# Changing an antibody Fv against ExbD

The target is the biopolymer transporter ExbD from Candidatus Desantisbacteria (residues unprefixed): MITAPLMMQPIMEVKLPKAVTVEGEEKENITVTIAMNGKIAVNEKEVTWGNFPAELTERIKRSTDKFVIIRADENASHGEMLKVMRIARDAGAKKQTIATEQKTK

The starting Fv (heavy chain H: and light chain L:, each numbered sequentially): VH: QITLKESGPTLVKPTQTLTLTCTFSGFSLSTPFMGVSWIRQPPGKALEWLASIVWNDKKDYNPSLKSRLTVTKDTSKNQVVLTMTNMDPVDTATYYCARDSVDGLDYWGQGTLVTVSS VL: DIQMTQSPSSLSTSVGDRVTITCRASQDIYKMLAWYQQKPGKAPKLLIYDASKLASGVASRFSGSGSGTDFTFTISSLQPEDVATYFCQQDDTSLLTFGQGTKLEIK

Computed backbone of the complex, before any changes:
């Protein structure tokens, strides 16, 4: 009886920091999401921090562009963001960027 | 050339508030993923991390000291300020600021010894 | 909290010898480990980051290895200027923690 479409929801809610960005988000290959509560996902798959390096490595190996987008809650810790960046670099990412909301003004 | 330097009082009485300023050059906290961390070292003891502040104004604090610590930045002045309340003689230490980058704490100030005594 | 345990706490050896220092994390930190050198009266200096990557300007006789919980720092041939205290540090989480240090001396 539930016929309302479930919009493709992010696997975890994240509040993106507001910023002016130069790069758009149209080129999407591998997205890492860091939630406020410390949960982490690769694309739509929630993983543990223990499993995250292996999952990301497999995704990067299969990716042609090896491009990682980091979607972090604005309250996620700096250490968590750096950890993701360093793991992605170790796994062979060629480029990384942070997903941000465009400022309204 | 990347440099950091700690400045502030070297003698503080118990219960007073310590305010230290880290002034740096050769990098900017407007650069994504760039941060500054505060670390202290009591004489002859291990290093203890205190707080970090990063380019997007996110802050992290050592949980055992969090109620006593505040870190702020002024990106235009290339400064980071640490405030630590209710100082006690056990807080006597050398206080360092360091650049916190994707390569770790790669540049440190020379440190400033802060003595807490009557 | 992630505790970092170094071994040994002190070490005395000869110029030219190979030096090995170990660091154990209380939980899996992947490769999120750094090694620092601190000479008396000086600030720490970063030597190794991401467990095995040499920091800029650091001599090639220094190396690191390991992943998970067990990490090793090596000086391939000890030099007189290497007299210092060495610290490991984890940055797997936002709560940075350091090992207690290993004091290295020359006989």
């Amino acid at each position: 009886m539930i016929t309302a479409p479930l919009m493709m929801q992010p696997i975890m809610e994240v509040k993106l920091p507001k910023a002016v960005t130069v790069e758009g988000e149209e080129k999407e290959n591998i997205t890492v999401t860091i939630a406020m509560n410390g949960k982490i996902a690769v694309n739509e798959k929630e993983v543990t921090w223990g499993n995250f390096p292996a999952e990301l490595t497999e995704r990067i190996k299969r990716s042609t562009d090896k491009f990682v987008i980091i979607r972090a809650d604005e309250n996620a810790s700096h250490g968590e963001m750096l950890k993701v960046m360093r793991i992605a670099r170790d796994a062979g990412a060629k480029k990384q960027t942070i997903a941000t909301e465009q400022k309204t003004k | 050339q990347i440099t950091l330097k700690e400045s502030g009082p070297t003698l503080v009485k118990p219960t007073q508030t310590l305010t230290l300023t880290c002034t740096f050059s050769g990098f900017s906290l407007s650069t994504p993923f760039m941060g500054v961390s505060w670390i202290r070292q009591p004489p002859g003891k291990a290093l203890e991390w205190l707080a970090s502040i990063v380019w997007n104004d996110k802050k992290d604090y050592n949980p055992s000291l969090k109620s006593r610590l505040t870190v702020t930045k002024d990106t235009s002045k290339n400064q980071v300020v640490l405030t630590m309340t209710n100082m006690d003689p056990v807080d006597t230490a050398t206080y360092y600021c360091a650049r916190d980058s994707v390569d770790g704490l790669d540049y440190w100030g020379q440190g400033t010894l802060v003595t807490v005594s009557s | 909290d992630i505790q970092m345990t170094q071994s040994p706490s002190s070490l005395s050896t000869s110029v030219g010898d190979r030096v090995t220092i170990t660091c154990r994390a209380s939980q899996d930190i992947y490769k999120m480990l750094a090694w620092y050198q601190q000479k008396p009266g000086k600030a720490p200096k970063l030597l190794i980051y991401d467990a095995s990557k040499l920091a800029s300007g650091v001599a090639s006789r220094f190396s690191g290895s390991g992943s998970g919980t067990d990490f090793t720092f090596t000086i391939s041939s000890l030099q007189p200027e290497d007299v210092a205290t060495y610290f490991c540090q984890q940055d797997d989480t936002s709560l940075l923690t350091f090992g207690q240090g290993t004091k290295l001396e020359i006989k």

All structures and binding outcomes here are computed predictions, not experimental findings.

## Variant 1

H:Asp103 and L:Asp91 form salt bridges with Arg89 and Arg86, respectively, while L:Ser94 grazes Ser77 and Gly79. After changing H:aspartate 103 to glycine, L:aspartate 91 to tyrosine and L:serine 94 to arginine, which binds more tightly, the variant or its parent?

The parent is predicted to, by far. The variant cannot be placed reliably on the target. Removing two partners for the target's arginines is a plausible cause, though no change is isolated.

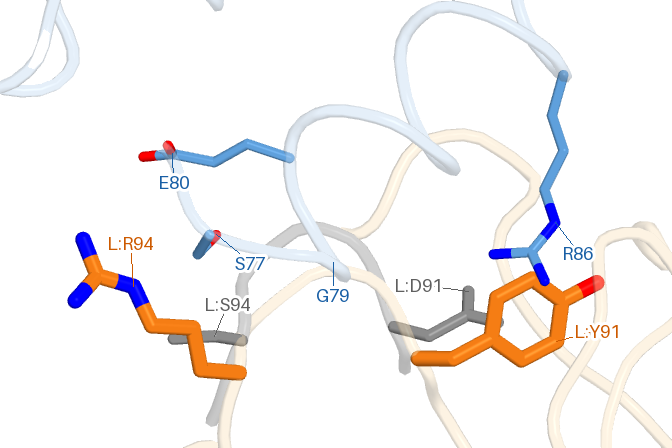
L:serine 94 to arginine and L:aspartate 91 to tyrosine, with old side chains gray, new ones orange, and target Ser77, Gly79, Glu80 and Arg86 blue. These views use one predicted model apiece and draw its polar contacts as dashes; only those that persist from model to model count as bonds in the text.

## Variant 2

H:Val54 rests against His78. What would you anticipate from changing H:valine 54 to leucine?

Essentially no difference in predicted binding, so the parent stays. Leucine keeps the His78 contact and L:Met32 gains one with Leu82. The position seems to have room for a larger aliphatic group.

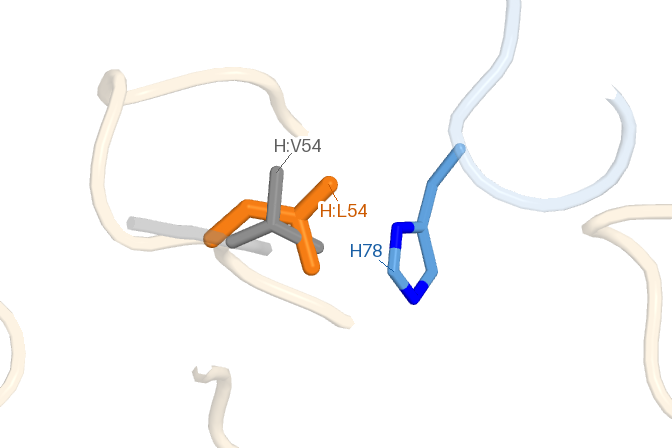
H:valine 54 to leucine, beside target His78.

## Variant 3

L:Met32 lies against Lys83 and Arg86. After changing L:methionine 32 to proline, how well does the Fv bind?

Far less well, the prediction says, and no dependable binding mode emerges. Proline lacks methionine's reach and restricts the backbone, so it may both remove packing and distort CDR-L1.

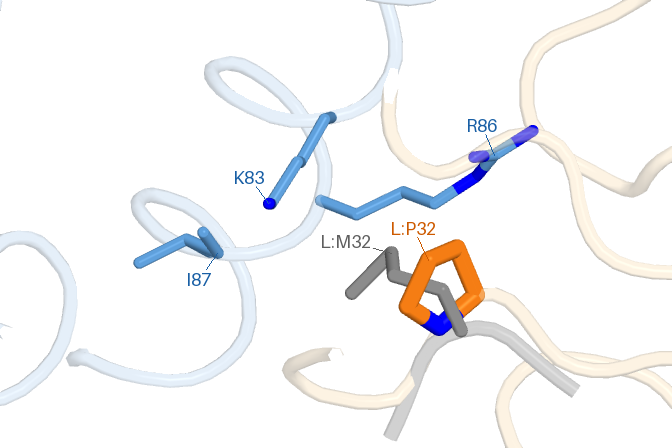
L:methionine 32 to proline, with target Lys83, Arg86 and Ile87.

## Variant 4

H:Asp100, in CDR-H3, only brushes His78 and Leu82. Would changing H:aspartate 100 to methionine beat the parent?

It is predicted to, and this variant becomes the parent. Methionine merely skims His78, so contacts do not explain the gain. Perhaps a neutral side chain is easier to accommodate near hydrophobic Leu82.

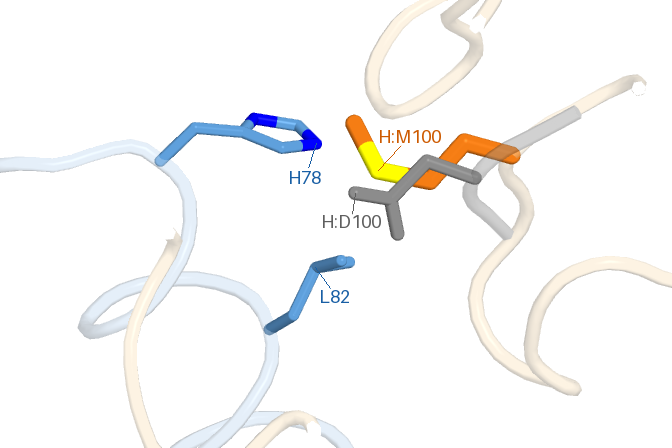
H:aspartate 100 to methionine, near target His78 and Leu82.

## Variant 5

L:Lys31 forms a salt bridge with Asp90. Is changing L:lysine 31 to asparagine an improvement?

No, it is a predicted step backward. Asparagine hardly reaches Asp90, which also loses its hydrogen bond from L:Tyr30 and now lies near the like-charged L:Asp50. The lysine probably helps offset these neighboring acids.

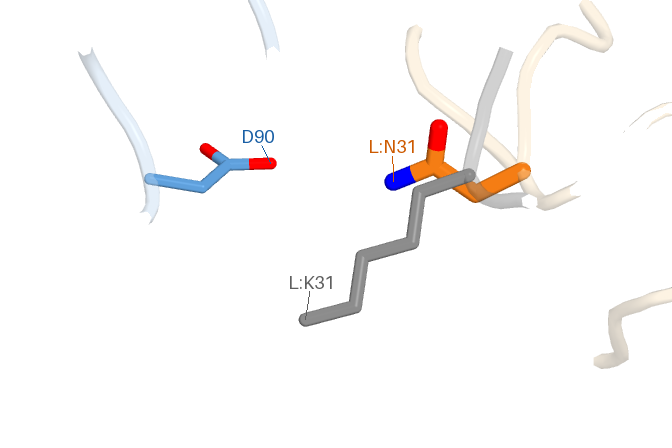
L:lysine 31 to asparagine, beside target Asp90.

## Variant 6

H:Asp103 pairs with Arg89, L:Tyr30 contacts Pro53 and Ile87 and hydrogen-bonds to Asp90, and L:Ser94 skims Ser77 and Gly79. Does changing H:aspartate 103 to asparagine, L:tyrosine 30 to histidine and L:serine 94 to tyrosine make a stronger binder?

No, a far weaker one in the prediction, with no trustworthy arrangement of the complex. Lost charge, a smaller ring or crowding at L:94 could each contribute.

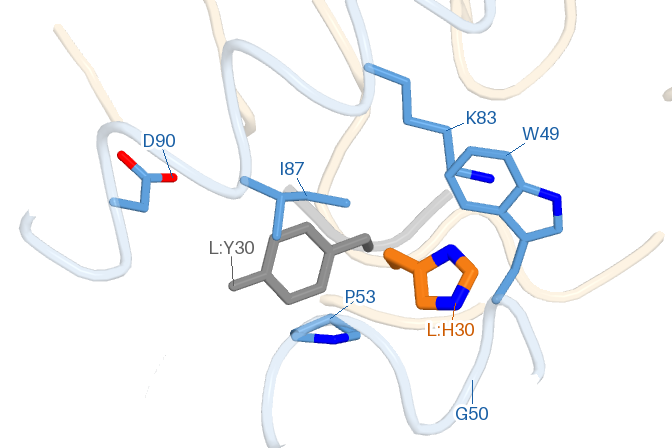
L:tyrosine 30 to histidine, with target residues including Pro53, Lys83, Ile87 and Asp90.

## Variant 7

H:Val54 contacts His78, H:Met100 grazes it, and L:Met32 lies along Lys83 and Arg86. With H:valine 54 to asparagine, H:methionine 100 to leucine and L:methionine 32 to aspartate, does variant or parent bind more tightly?

The parent does, as modelled. H:Asn54 hydrogen-bonds to His78, H:Leu100 packs against it, and L:Asp32 pairs with Arg86. However, L:Met32's packing and the salt bridge from L:Lys31 to Asp90 are among the losses, which may outweigh the new contacts.

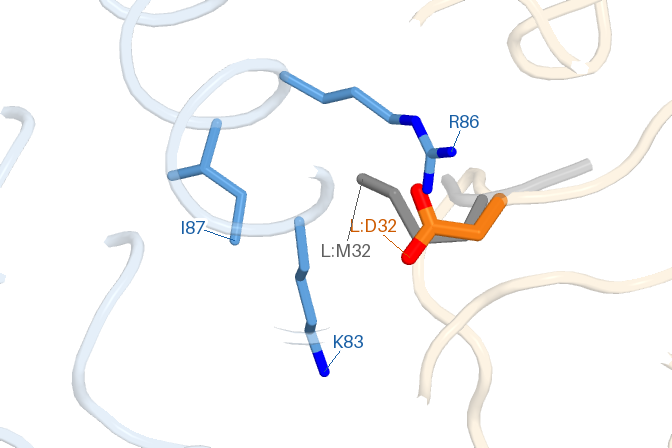
L:methionine 32 to aspartate, with target Lys83, Arg86 and Ile87.

## Variant 8

H:Gly104 has no consistent contact with the target. What would you expect from changing H:glycine 104 to aspartate?

A decline in predicted binding. The aspartate forms a salt bridge with Arg86, but the Fv shifts and H:Lys58 loses contacts with Glu74, Asn75 and Ala76. Fitting a side chain here may cost more than the charge pair returns.

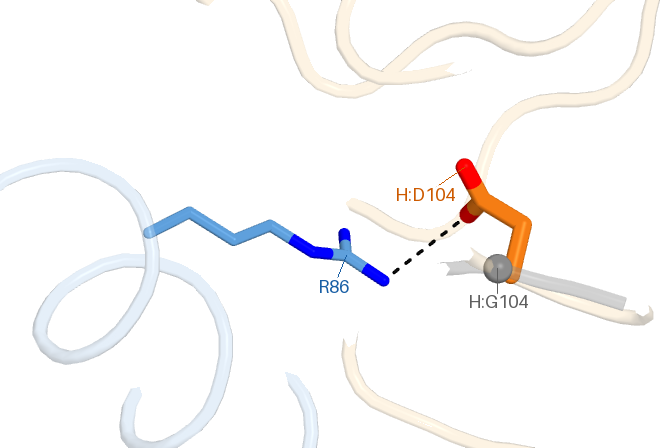
H:glycine 104 to aspartate, beside target Arg86.

## Variant 9

L:Asp92 sits against Lys83 in a salt bridge. How well does the Fv bind after changing L:aspartate 92 to threonine?

Less well than before, by prediction. Threonine only brushes Gly79 and Glu80, and Asp90 loses its bonds to L:Tyr30 and L:Lys31. The pairing with Lys83 may therefore also help position neighboring CDR-L1.

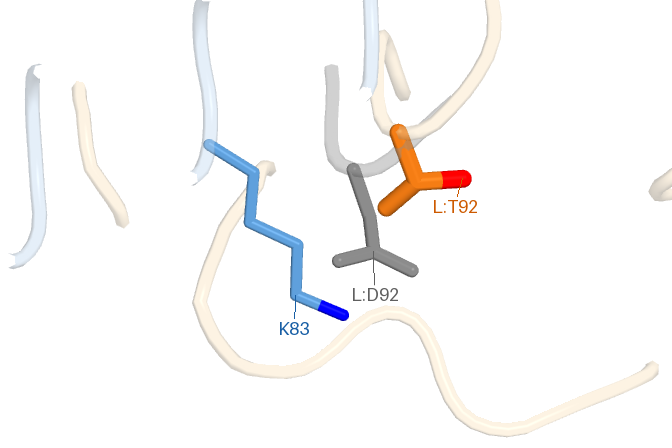
L:aspartate 92 to threonine, beside target Lys83.

## Variant 10

H:Val54 leans on His78, H:Ser101 grazes Leu82, and L:Ser94 skims Ser77 and Gly79. Would changing H:valine 54 to proline, H:serine 101 to arginine and L:serine 94 to valine beat the parent?

Probably not; they are predicted to be about even, and the parent stays. Proline keeps the His78 contact, while arginine and valine scarcely engage the target, which may be why so little changes.

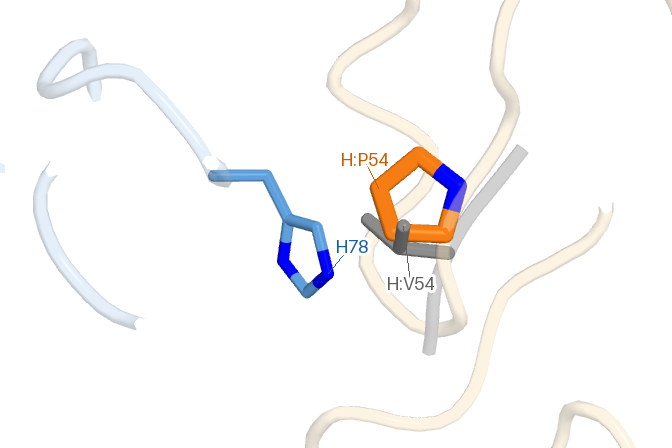
H:valine 54 to proline, beside target His78.

## Variant 11

H:Phe33 contacts Met81, Met85 and Ile98, H:Val54 meets His78, and L:Ser94 brushes Ser77 and Gly79. Is changing H:phenylalanine 33 to methionine, H:valine 54 to leucine and L:serine 94 to aspartate an improvement?

Yes, a large predicted improvement, and this variant becomes the parent. H:Met33 keeps the ring's partners and adds His78 and Leu82, perhaps because a flexible chain follows the surface better. L:Asp94 hydrogen-bonds to Ser77 and the backbone of His78 and Gly79. A target helix begins there, and its exposed amide groups should suit a carboxylate.

H:Leu54 still meets His78. It made little difference alone in variant 2, which points toward the other changes without separating them.

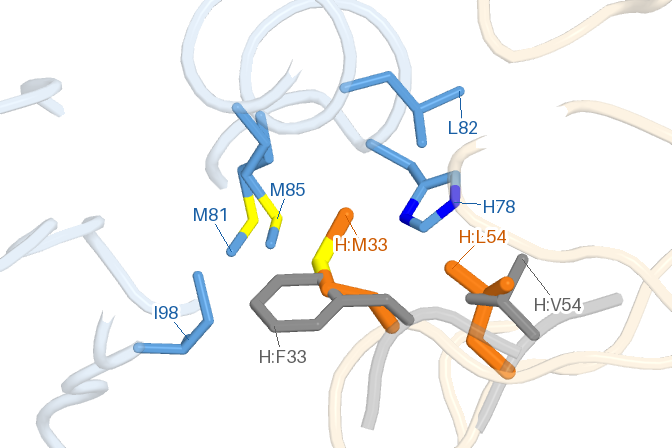
H:phenylalanine 33 to methionine and H:valine 54 to leucine, with target His78, Met81, Leu82, Met85 and Ile98.

## Variant 12

H:Leu54 contacts His78, H:Ser101 grazes Leu82, and L:Asp94 bonds to the start of the helix. Does changing H:leucine 54 to isoleucine, H:serine 101 to glycine and L:aspartate 94 to serine give a stronger binder?

No, it is predicted to be weaker. Isoleucine and glycine preserve the earlier contacts, but serine loses the hydrogen bonds to Ser77, His78 and Gly79. That loss is the likeliest cause, although it is not tested alone.

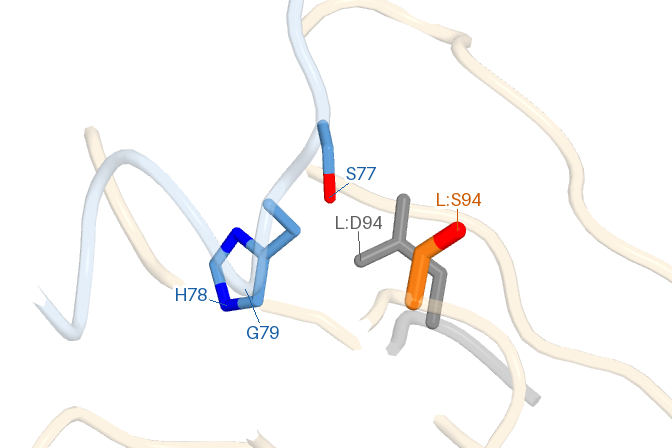
L:aspartate 94 to serine, with target Ser77, His78 and Gly79.

## Variant 13

H:Met33 nestles among His78, Met81, Leu82, Met85 and Ile98. After changing H:methionine 33 to tryptophan, which binds more tightly, variant or parent?

The parent, by a wide predicted margin. Despite its size, tryptophan loses contact with Leu82 and Met85. Its rigid rings probably fit this hydrophobic patch poorly.

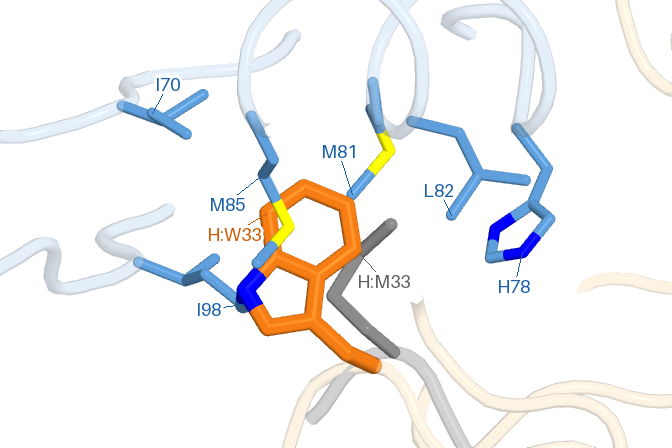
H:methionine 33 to tryptophan, with target Ile70, His78, Met81, Leu82, Met85 and Ile98.

## Variant 14

H:Leu54 rests on His78. What would you anticipate from changing H:leucine 54 to aspartate?

A decline in computed binding. Aspartate trades packing for a hydrogen bond to His78, which may not repay the cost of drawing a charge out of water.

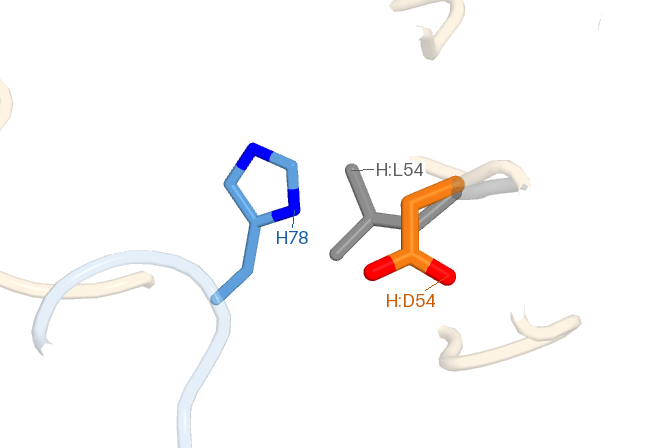
H:leucine 54 to aspartate beside target His78, with the parent overlaid on the new pose.

## Variant 15

H:Ser101 makes only glancing contact with Leu82. After changing H:serine 101 to lysine, how well does the Fv bind?

It is expected to bind less well. Lysine also just grazes Leu82, so the contacts offer no explanation. Arginine is tolerated here alongside other changes in variant 10, so charge alone is a doubtful cause.

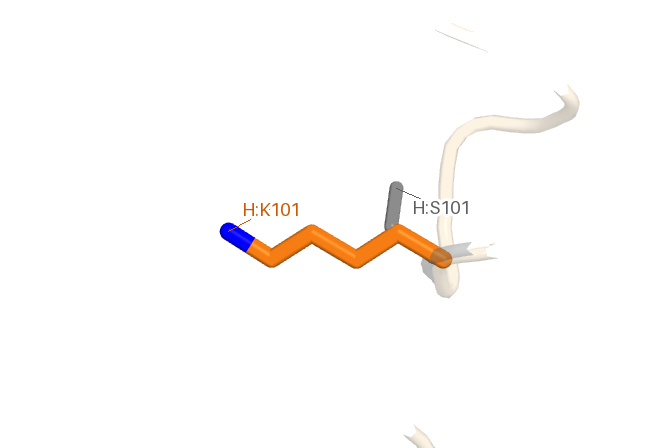
H:serine 101 to lysine, with the parent overlaid on the new pose and no target residue near enough to draw.

## What does this target want from a binder?

The best design is variant 11, predicted to bind far better than the start: VH: QITLKESGPTLVKPTQTLTLTCTFSGFSLSTPMMGVSWIRQPPGKALEWLASILWNDKKDYNPSLKSRLTVTKDTSKNQVVLTMTNMDPVDTATYYCARMSVDGLDYWGQGTLVTVSS VL: DIQMTQSPSSLSTSVGDRVTITCRASQDIYKMLAWYQQKPGKAPKLLIYDASKLASGVASRFSGSGSGTDFTFTISSLQPEDVATYFCQQDDTDLLTFGQGTKLEIK

It carries H:Met33, H:Leu54, H:Met100 and L:Asp94.

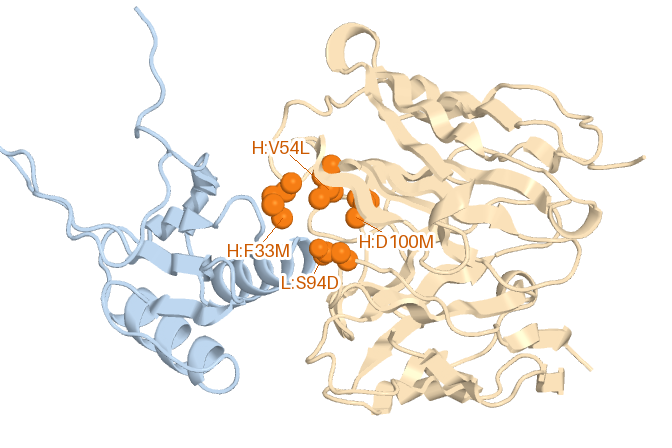
The final complex, with the target pale blue, the binder pale orange and side chains that differ from the start as orange spheres.

The predictions favor flexible hydrophobic packing around His78, Met81, Leu82, Met85 and Ile98, supplied by H:Met33 with help from H:Pro32, H:Trp55 and H:Val102. They prefer a nonpolar residue at H:54 and methionine over aspartate at H:100. L:Tyr30 and L:Met32 extend the packing along the target helix.

They also favor well-placed acids: L:Asp94 at the start of that helix, L:Asp92 at Lys83, L:Asp91 at Arg86 and H:Asp103 at Arg89. Target Asp90 appears to want a lysine nearby, a role filled by L:Lys31 initially and L:Lys53 in the final model.

They disfavor tryptophan at H:33, proline at L:32, aspartate at H:54 or H:104, lysine at H:101, and replacing the residues that form established salt bridges. A new polar contact does not ensure better predicted binding when it costs packing or moves the binder.